# Substitutions in a nanobody directed at ThiS

A tryptophan, the only one in the target sequence, marks the site studied here on the thiamine biosynthesis protein ThiS from Verrucomicrobiota. Around it lie leucine side chains, an aspartate-rich loop and a strand bearing glutamates and a histidine.

Target sequence: MNISLNDEPHEIAEGMKLKDFLVKLDLDDFNGWAIAINENVIPRDTFHAVVLHEGDKLLLIQATQGG

Starting nanobody: QVQLQESGGGLVQAGGSLRLSCAASGITLSKYNGAWYRQTPGKQRERIAIIYYFGGTNYVDSVKGRFTISRDDAKNTMYLQMNSLIPEDTAVYYCNLRDVLTEDGPSFWGRGTQVTVSS

Modelled complex:
């Protein structure tokens, strides 16, 4: 299935969980990171329960020093 | 052919600084997660810093605030600025690029550069 992360397309397995997708990206420390799916902010304590669907638009934001 | 060319390693006294460079050819650095790994004798290679293709960074606790990963897309080069070095930072340092856009995307490695921090 196809999703996007920060407007970059990703082809992933059907029914992939958000946490498994983040692990695939080597994102293992979520401090300072926020995630939105289809413009809805995802609370960090719910990441484990989120399942991704075809056409989901993910936005991943880090608070950066200097940027 | 993809080549990763590391430079900047060497011997430095504790409290000193080094900047490691990883110049890439045959590949566009900004399309990959870039990372620095290090390995000490008797231990497994560990990832200490990562810069994601989408621009964010993460660090292991032992280097946070002392090391900074960055990249210069115009020069197709990734860097590791290492400040406040301690003898425990002595290791072989490797640069790594990993394709995370595809299921079985390739990974590319530098040959490693020795960093030795004397007390």
């Amino acid at each position: 299935m196809n999703i996007s992360l920060n407007d970059e397309p990703h082809e992933i397995a059907e029914g992939m969980k958000l946490k498994d997708f983040l692990v695939k990206l080597d994102l293992d420390d979520f401090n300072g990171w926020a995630i939105a799916i289809n413009e809805n902010v995802i609370p960090r304590d719910t990441f484990h329960a989120v399942v991704l669907h075809e056409g989901d638009k993910l936005l991943l934001i880090q608070a950066t020093q200097g940027g | 052919q993809v080549q990763l060319q590391e430079s900047g390693g060497g011997l430095v006294q504790a409290g000193g600084s080094l900047r490691l460079s990883c110049a890439a050819s045959g590949i566009t650095l900004s399309k990959y997660n870039g990372a620095w790994y290090r390995q000490t004798p008797g231990k497994q290679r560990e990832r200490i810093a990562i810069i994601y293709y989408f621009g964010g960074t993460n660090y292991v606790d032992s280097v946070k605030g002392r090391f900074t990963i960055s990249r210069d897309d115009a020069k197709n080069t990734m860097y590791l600025q290492m400040n406040s070095l301690i003898p425990e930072d002595t290791a072989v340092y490797y640069c790594n690029l990993r394709d995370v856009l595809t299921e079985d995307g390739p990974s590319f490695w530098g040959r490693g550069t020795q960093v030795t921090v004397s007390s």

Residues are numbered sequentially along each chain, without an antibody numbering scheme. All structures and binding changes were predicted by a computational model, and none was measured.

In the starting design, the nanobody's CDR2 lay against target W33 and neighbouring residues, while CDR3 reached target E8, H10 and K24 to D26. Framework residues R47 and K64 formed salt bridges with the target's acidic loop. Each variant was made from the best design so far and compared with it.

## 1. Y52H

Y52H, in CDR2, gave a poorer predicted binder and was discarded. The tyrosine had packed against target D26, L27 and W33 and hydrogen-bonded to the D26 backbone. The histidine variant could not be placed reliably, perhaps because a smaller, more polar ring suited this partly hydrophobic surface less well.

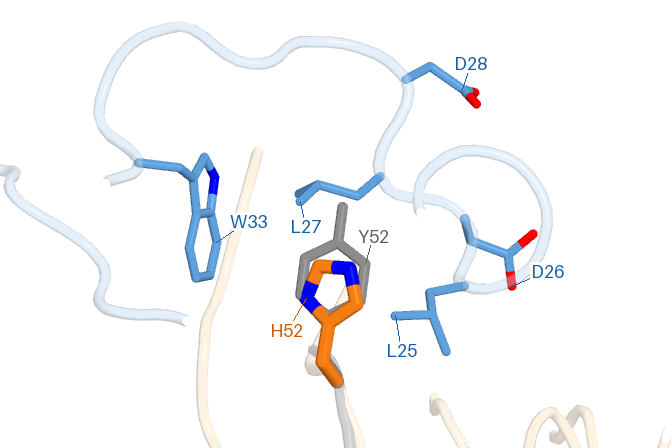
Y52H beside target D26, L27 and W33, with the old side chain gray, the new one orange and target residues blue. Here and below, any dashes link polar atoms that lie close in one sampled model; a bond that most other predictions lack is treated as absent in the text.

## 2. Y52F

Y52F was predicted to boost binding and was carried forward. Phenylalanine gave up the hydrogen bond but still rested on target D26, L27 and W33. Binder R47 gained packing against target D26, and binder F54 against target L25. The ring, rather than its hydroxyl, apparently supplied what this position needed.

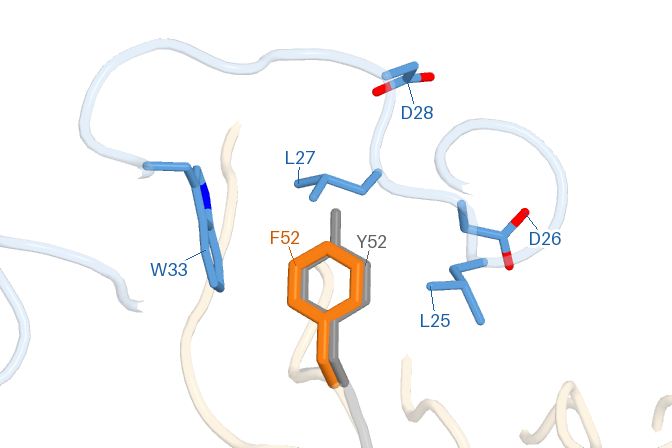
Y52F with target D26, L27 and W33.

## 3. L101R, E103Y and P106E

The CDR3 substitutions L101R, E103Y and P106E produced a variant superior by the score, and all were retained. Leucine had merely packed against target E8 and H10, whereas arginine formed a salt bridge with E8. Tyrosine lay along target E11, I12 and A13, where glutamate had only grazed target K24.

Both new residues made backbone hydrogen bonds with target E11, and binder V100 and T102 gained backbone bonds to target H10 and K24, respectively. Position 106 had no stable contact in either form. The gain could not be apportioned from this variant alone.

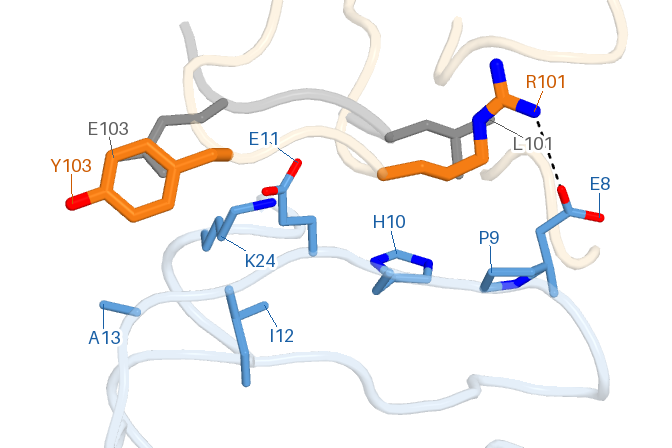
L101R and E103Y with target E8 to A13 and K24.

## 4. F52R and R101L

Together, F52R and R101L were predicted to diminish binding greatly and were rejected. Arginine at 52 hydrogen-bonded to the backbone of target L25 and D26 but lacked phenylalanine's packing on D26 and W33. Leucine at 101 forfeited the salt bridge to target E8, and binder R47 lost its bridge to target D28.

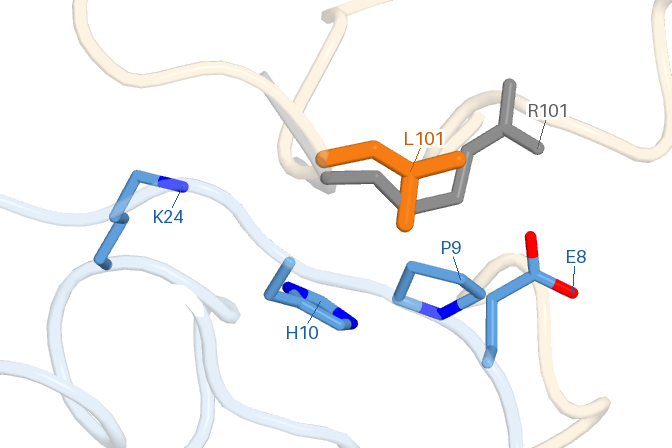
R101L with target E8, P9, H10 and K24.

## 5. R101L

R101L alone was inferior by the score, so arginine stayed. Leucine packed on target E8 and H10 and kept the backbone bond to E11, pointing to the missing salt bridge as a likely cost. The steeper decline in variant 4 suggested that F52R had done additional harm.

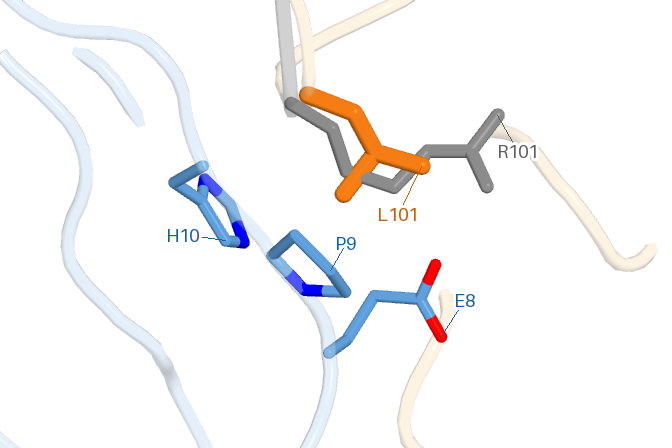
R101L with target E8, P9 and H10.

## 6. F54H

With F54H, in CDR2, the nanobody became a far poorer predicted binder, and the change was dropped. Phenylalanine had contacted target L5, N6, L25, W33 and L60. No dependable pose emerged with histidine, which was plausibly too polar for this largely hydrophobic patch.

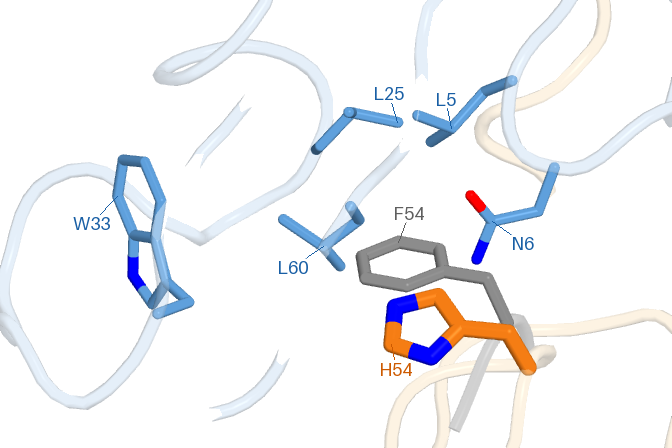
F54H with target L5, N6, L25, W33 and L60.

## 7. Y53I

The neighbouring substitution Y53I was predicted to diminish binding sharply and was not kept. Tyrosine had packed against target E8 and H10 and hydrogen-bonded to H10, whereas isoleucine made no persistent contact. The shorter, branched side chain probably lacked the reach and polar tip to engage this strand.

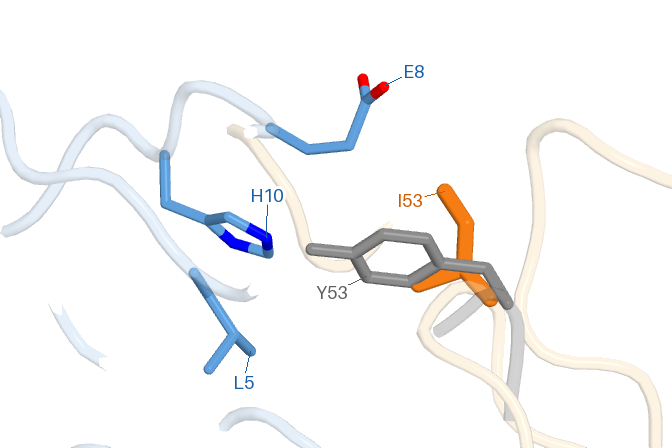
Y53I with target L5, E8 and H10.

## 8. Y53W and Y59F

Y53W combined with Y59F was far inferior by the score and was set aside. Tryptophan hydrogen-bonded to target E8 instead of H10 and packed on L5, H10 and L25. Binder F54 meanwhile lost target L5, N6 and L25, suggesting that the larger ring crowded its neighbour.

Position 59, previously without stable contact, only brushed target D29, and binder D61 came close to that like charge. Either substitution could have contributed.

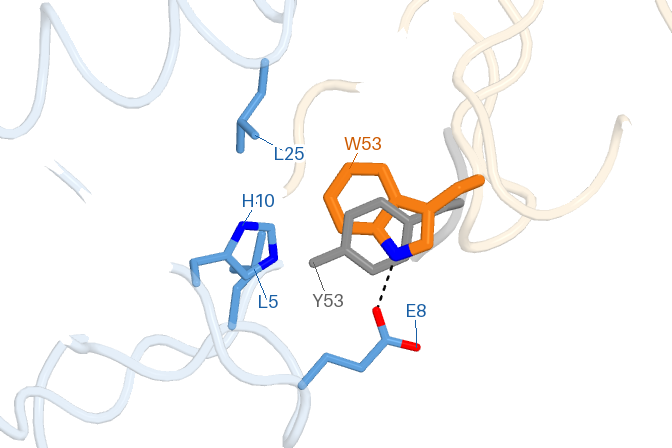
Y53W with target L5, E8, H10 and L25.

## 9. G55D, R101T and Y103F

G55D, R101T and Y103F yielded a poorer predicted binder, and none was adopted. Aspartate at 55 lost glycine's faint contact with target W33. Threonine kept target H10 and E11 but could not form a salt bridge with E8. Phenylalanine still packed on target I12 and A13, yet lost both packing and backbone bonding with E11.

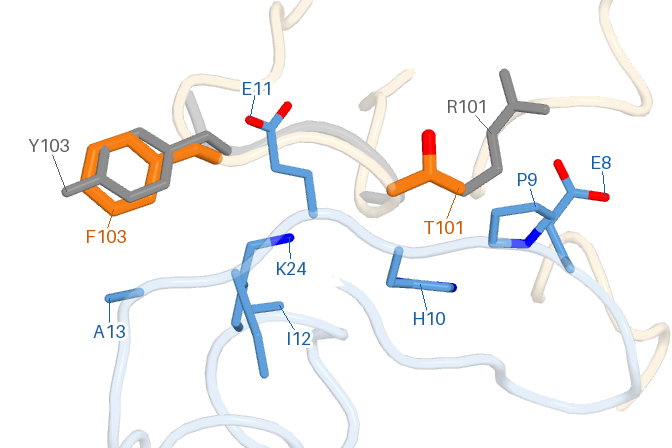
R101T and Y103F with target E8 to A13 and K24.

## 10. G56Y, V100I and R101H

The combination of G56Y, V100I and R101H was predicted to diminish binding severely and was abandoned. Previously, glycine had lightly touched target W33 and Q62, valine had packed on L25, and arginine had paired with E8. The new complex was too uncertain for its contacts to explain the decline.

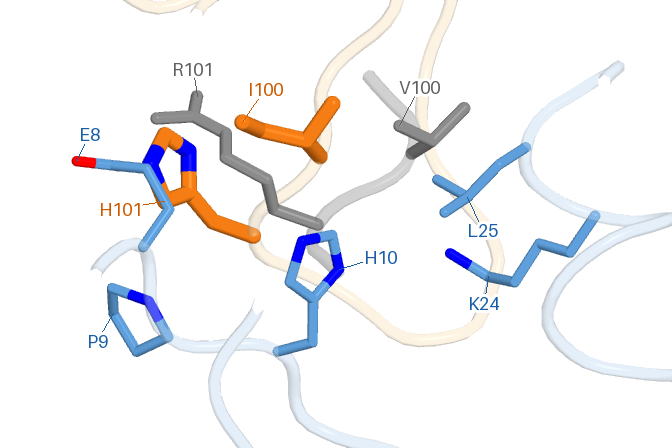
R101H and V100I with target E8, P9, H10, K24 and L25.

## 11. T57L and V100A

T57L with V100A was inferior by the score and was not carried forward. The backbone bond from position 57 to target Q62 survived. Alanine retained target K24 and L25 but lost valine's backbone bond to H10, while binder Y53 stopped packing on target E8 and H10. Valine may have helped seat both loops, although its role was not isolated.

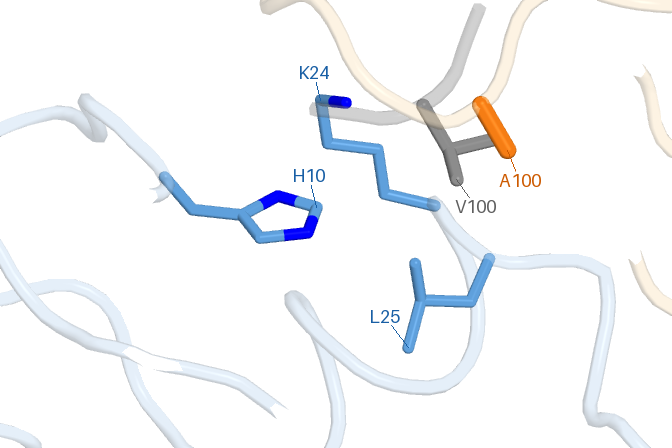
V100A with target H10, K24 and L25.

## 12. N33A, I50R and V100F

N33A, I50R and V100F made a much poorer predicted binder, which was discarded. In CDR1, alanine lost asparagine's hydrogen bond to the backbone of target L25. Phenylalanine packed on target K24 and L25 but lacked valine's backbone bonds to H10 and K24. Arginine at 50 formed a salt bridge with target D26, which isoleucine had scarcely touched, but this evidently did not compensate.

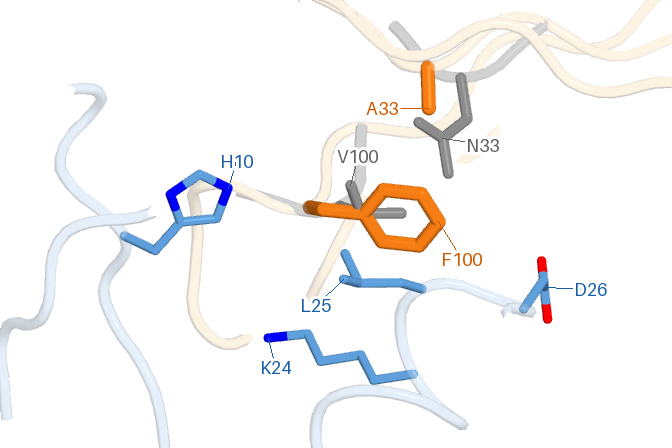
V100F and N33A with target H10, K24, L25 and D26.

## 13. R101Y

R101Y was far inferior by the score, and arginine again remained. The variant had no trustworthy pose. Tyrosine could not reproduce the charge pairing with target E8, but since leucine had cost less, the bulky, rigid ring may also have fitted badly.

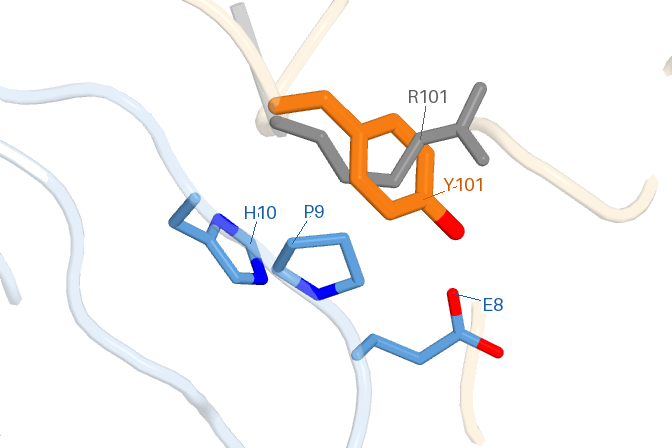
R101Y with target E8, P9 and H10.

## 14. F52Y, G56F and R101L

Introducing F52Y, G56F and R101L was predicted to diminish binding substantially, and the variant was rejected. Tyrosine regained its bond to the backbone of target D26 but packed only on L27, and leucine again lacked the E8 salt bridge. Phenylalanine at 56 packed on target W33 and Q62, while binder T57 lost its backbone bond to Q62. Both reversions were individually unfavourable in earlier comparisons, so the effect of G56F remained unclear.

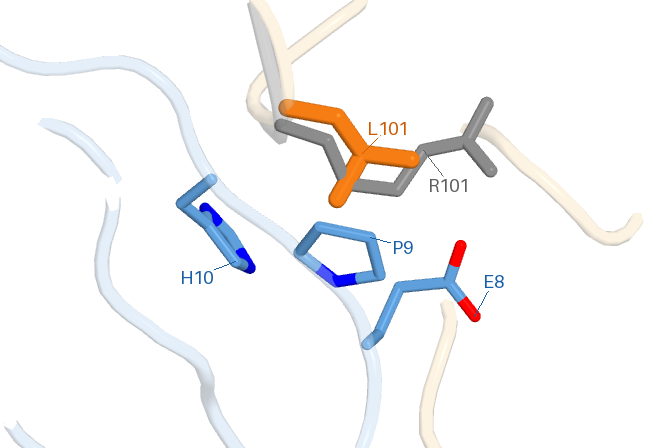
R101L with target E8, P9 and H10.

## 15. R98K and Y103I

R98K and Y103I, both in CDR3, gave a better predicted binder that became the best design so far. Lysine preserved the salt bridge to target D26 but not arginine's bond to the K24 backbone. Isoleucine kept the backbone bond to target E11 and packing on E11 and I12, while losing A13. Binder F54 also lost target L25, so the contacts did not explain the improvement.

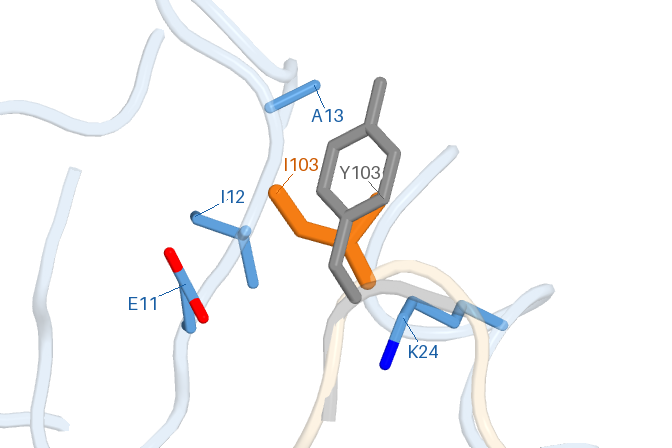
Y103I with target E11, I12, A13 and K24.

## 16. G56V and V100N

The variant carrying G56V and V100N was markedly inferior by the score and was dropped. Its placement was unreliable. Added bulk beside target W33 and Q62, or a polar amide against target L25, could each have been responsible.

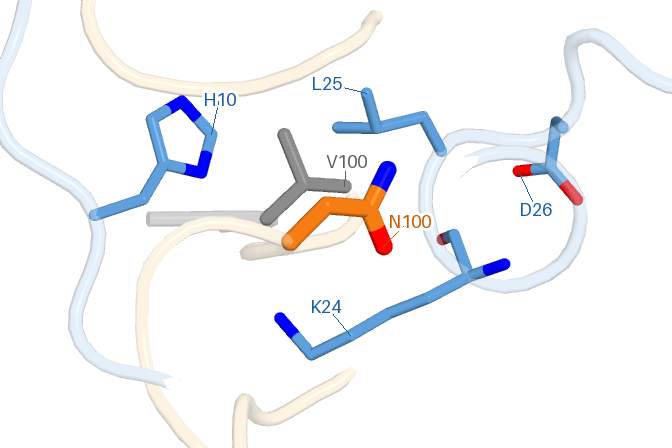
V100N with target H10, K24, L25 and D26.

## 17. I103D

I103D was predicted to diminish binding, so isoleucine was kept. Aspartate only skimmed target E11, I12, A13 and K24, and positions 101 and 103 both lost their backbone bonds to E11. Like the original glutamate, it probably packed poorly and was disfavoured beside the negative charge of E11.

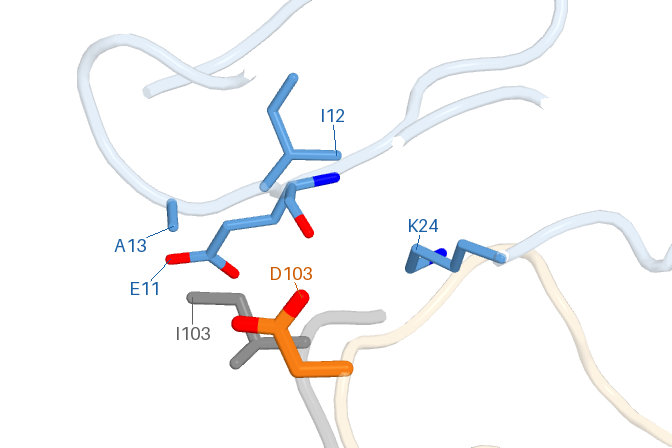
I103D with target E11, I12, A13 and K24.

## 18. F52Y, F54I and R101Y

F52Y, F54I and R101Y resulted in a far poorer predicted binder and were not retained. Position 52 kept its packing and regained the bond to target D26, and isoleucine still contacted target L5, W33 and L60. Tyrosine at 101 lost target E8, while binder N58 and K64 let go of target D29, and N58 also of W33. Because R101Y alone had been very costly, F54I could not be judged separately.

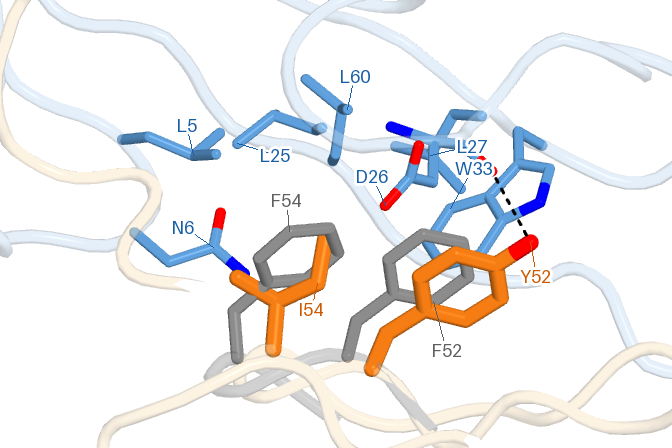
F54I and F52Y with target L5, N6, L25, D26, L27, W33 and L60.

## 19. N33V and Y53F

N33V paired with Y53F was far inferior by the score and was discarded. No reliable pose was obtained. The substitutions removed the side-chain groups able to hydrogen-bond to the backbone of target L25 and to target H10, and either loss may have mattered.

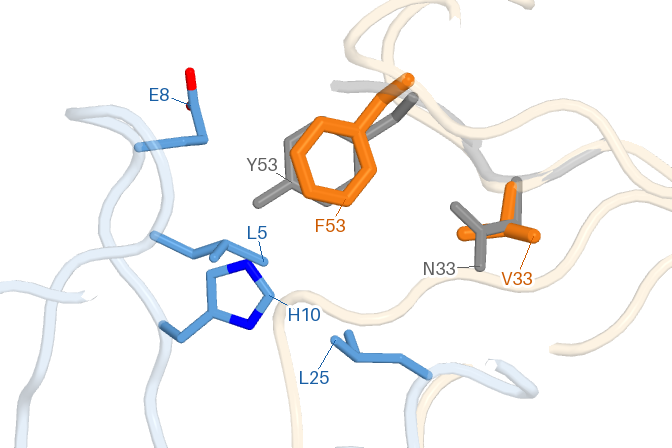
Y53F and N33V, laid onto the earlier design's pose, with target L5, E8, H10 and L25.

## The resulting design and the demands of the site

Variant 15 was the best overall. It carried Y52F, R98K, L101R, E103I and P106E, had a confidently modelled interface, and was a far better predicted binder than the starting nanobody.

Final sequence: QVQLQESGGGLVQAGGSLRLSCAASGITLSKYNGAWYRQTPGKQRERIAIIFYFGGTNYVDSVKGRFTISRDDAKNTMYLQMNSLIPEDTAVYYCNLKDVRTIDGESFWGRGTQVTVSS

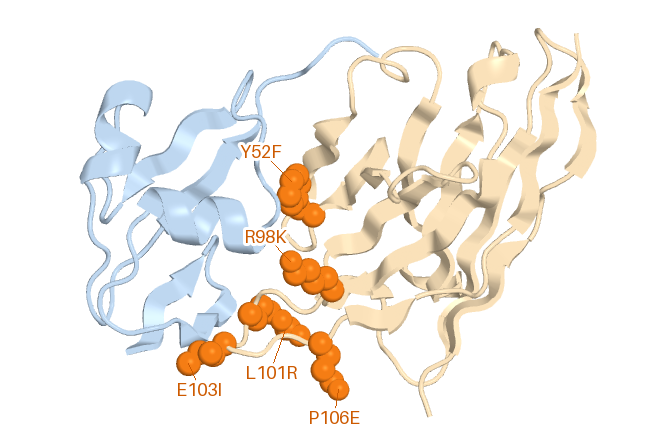
The final complex, with the target pale blue, the binder pale orange and side chains differing from the start as orange spheres.

The predictions favoured hydrophobic rings around target W33: binder F52 against D26 and L27, and binder F54 against L5 and L60. Along the target's strand, they favoured tyrosine at binder position 53 to hydrogen-bond with H10, arginine at 101 to pair with E8, and a hydrophobic residue at 103 against E11 and I12, with backbone bonds tying CDR3 to E11.

The target's acidic loop was met by binder R47, K64 and K98, while binder N33, T57, N58, V100 and T102 supplied hydrogen bonds. Binder N33, G56 and V100 appeared worth preserving, although they were only ever changed in combination.

The predictions argued against histidine at binder positions 52 and 54, arginine at 52, isoleucine at 53, neutral replacements at 101 and an acid at 103. New contacts were not enough in variants that also disturbed the existing packing and backbone bonds.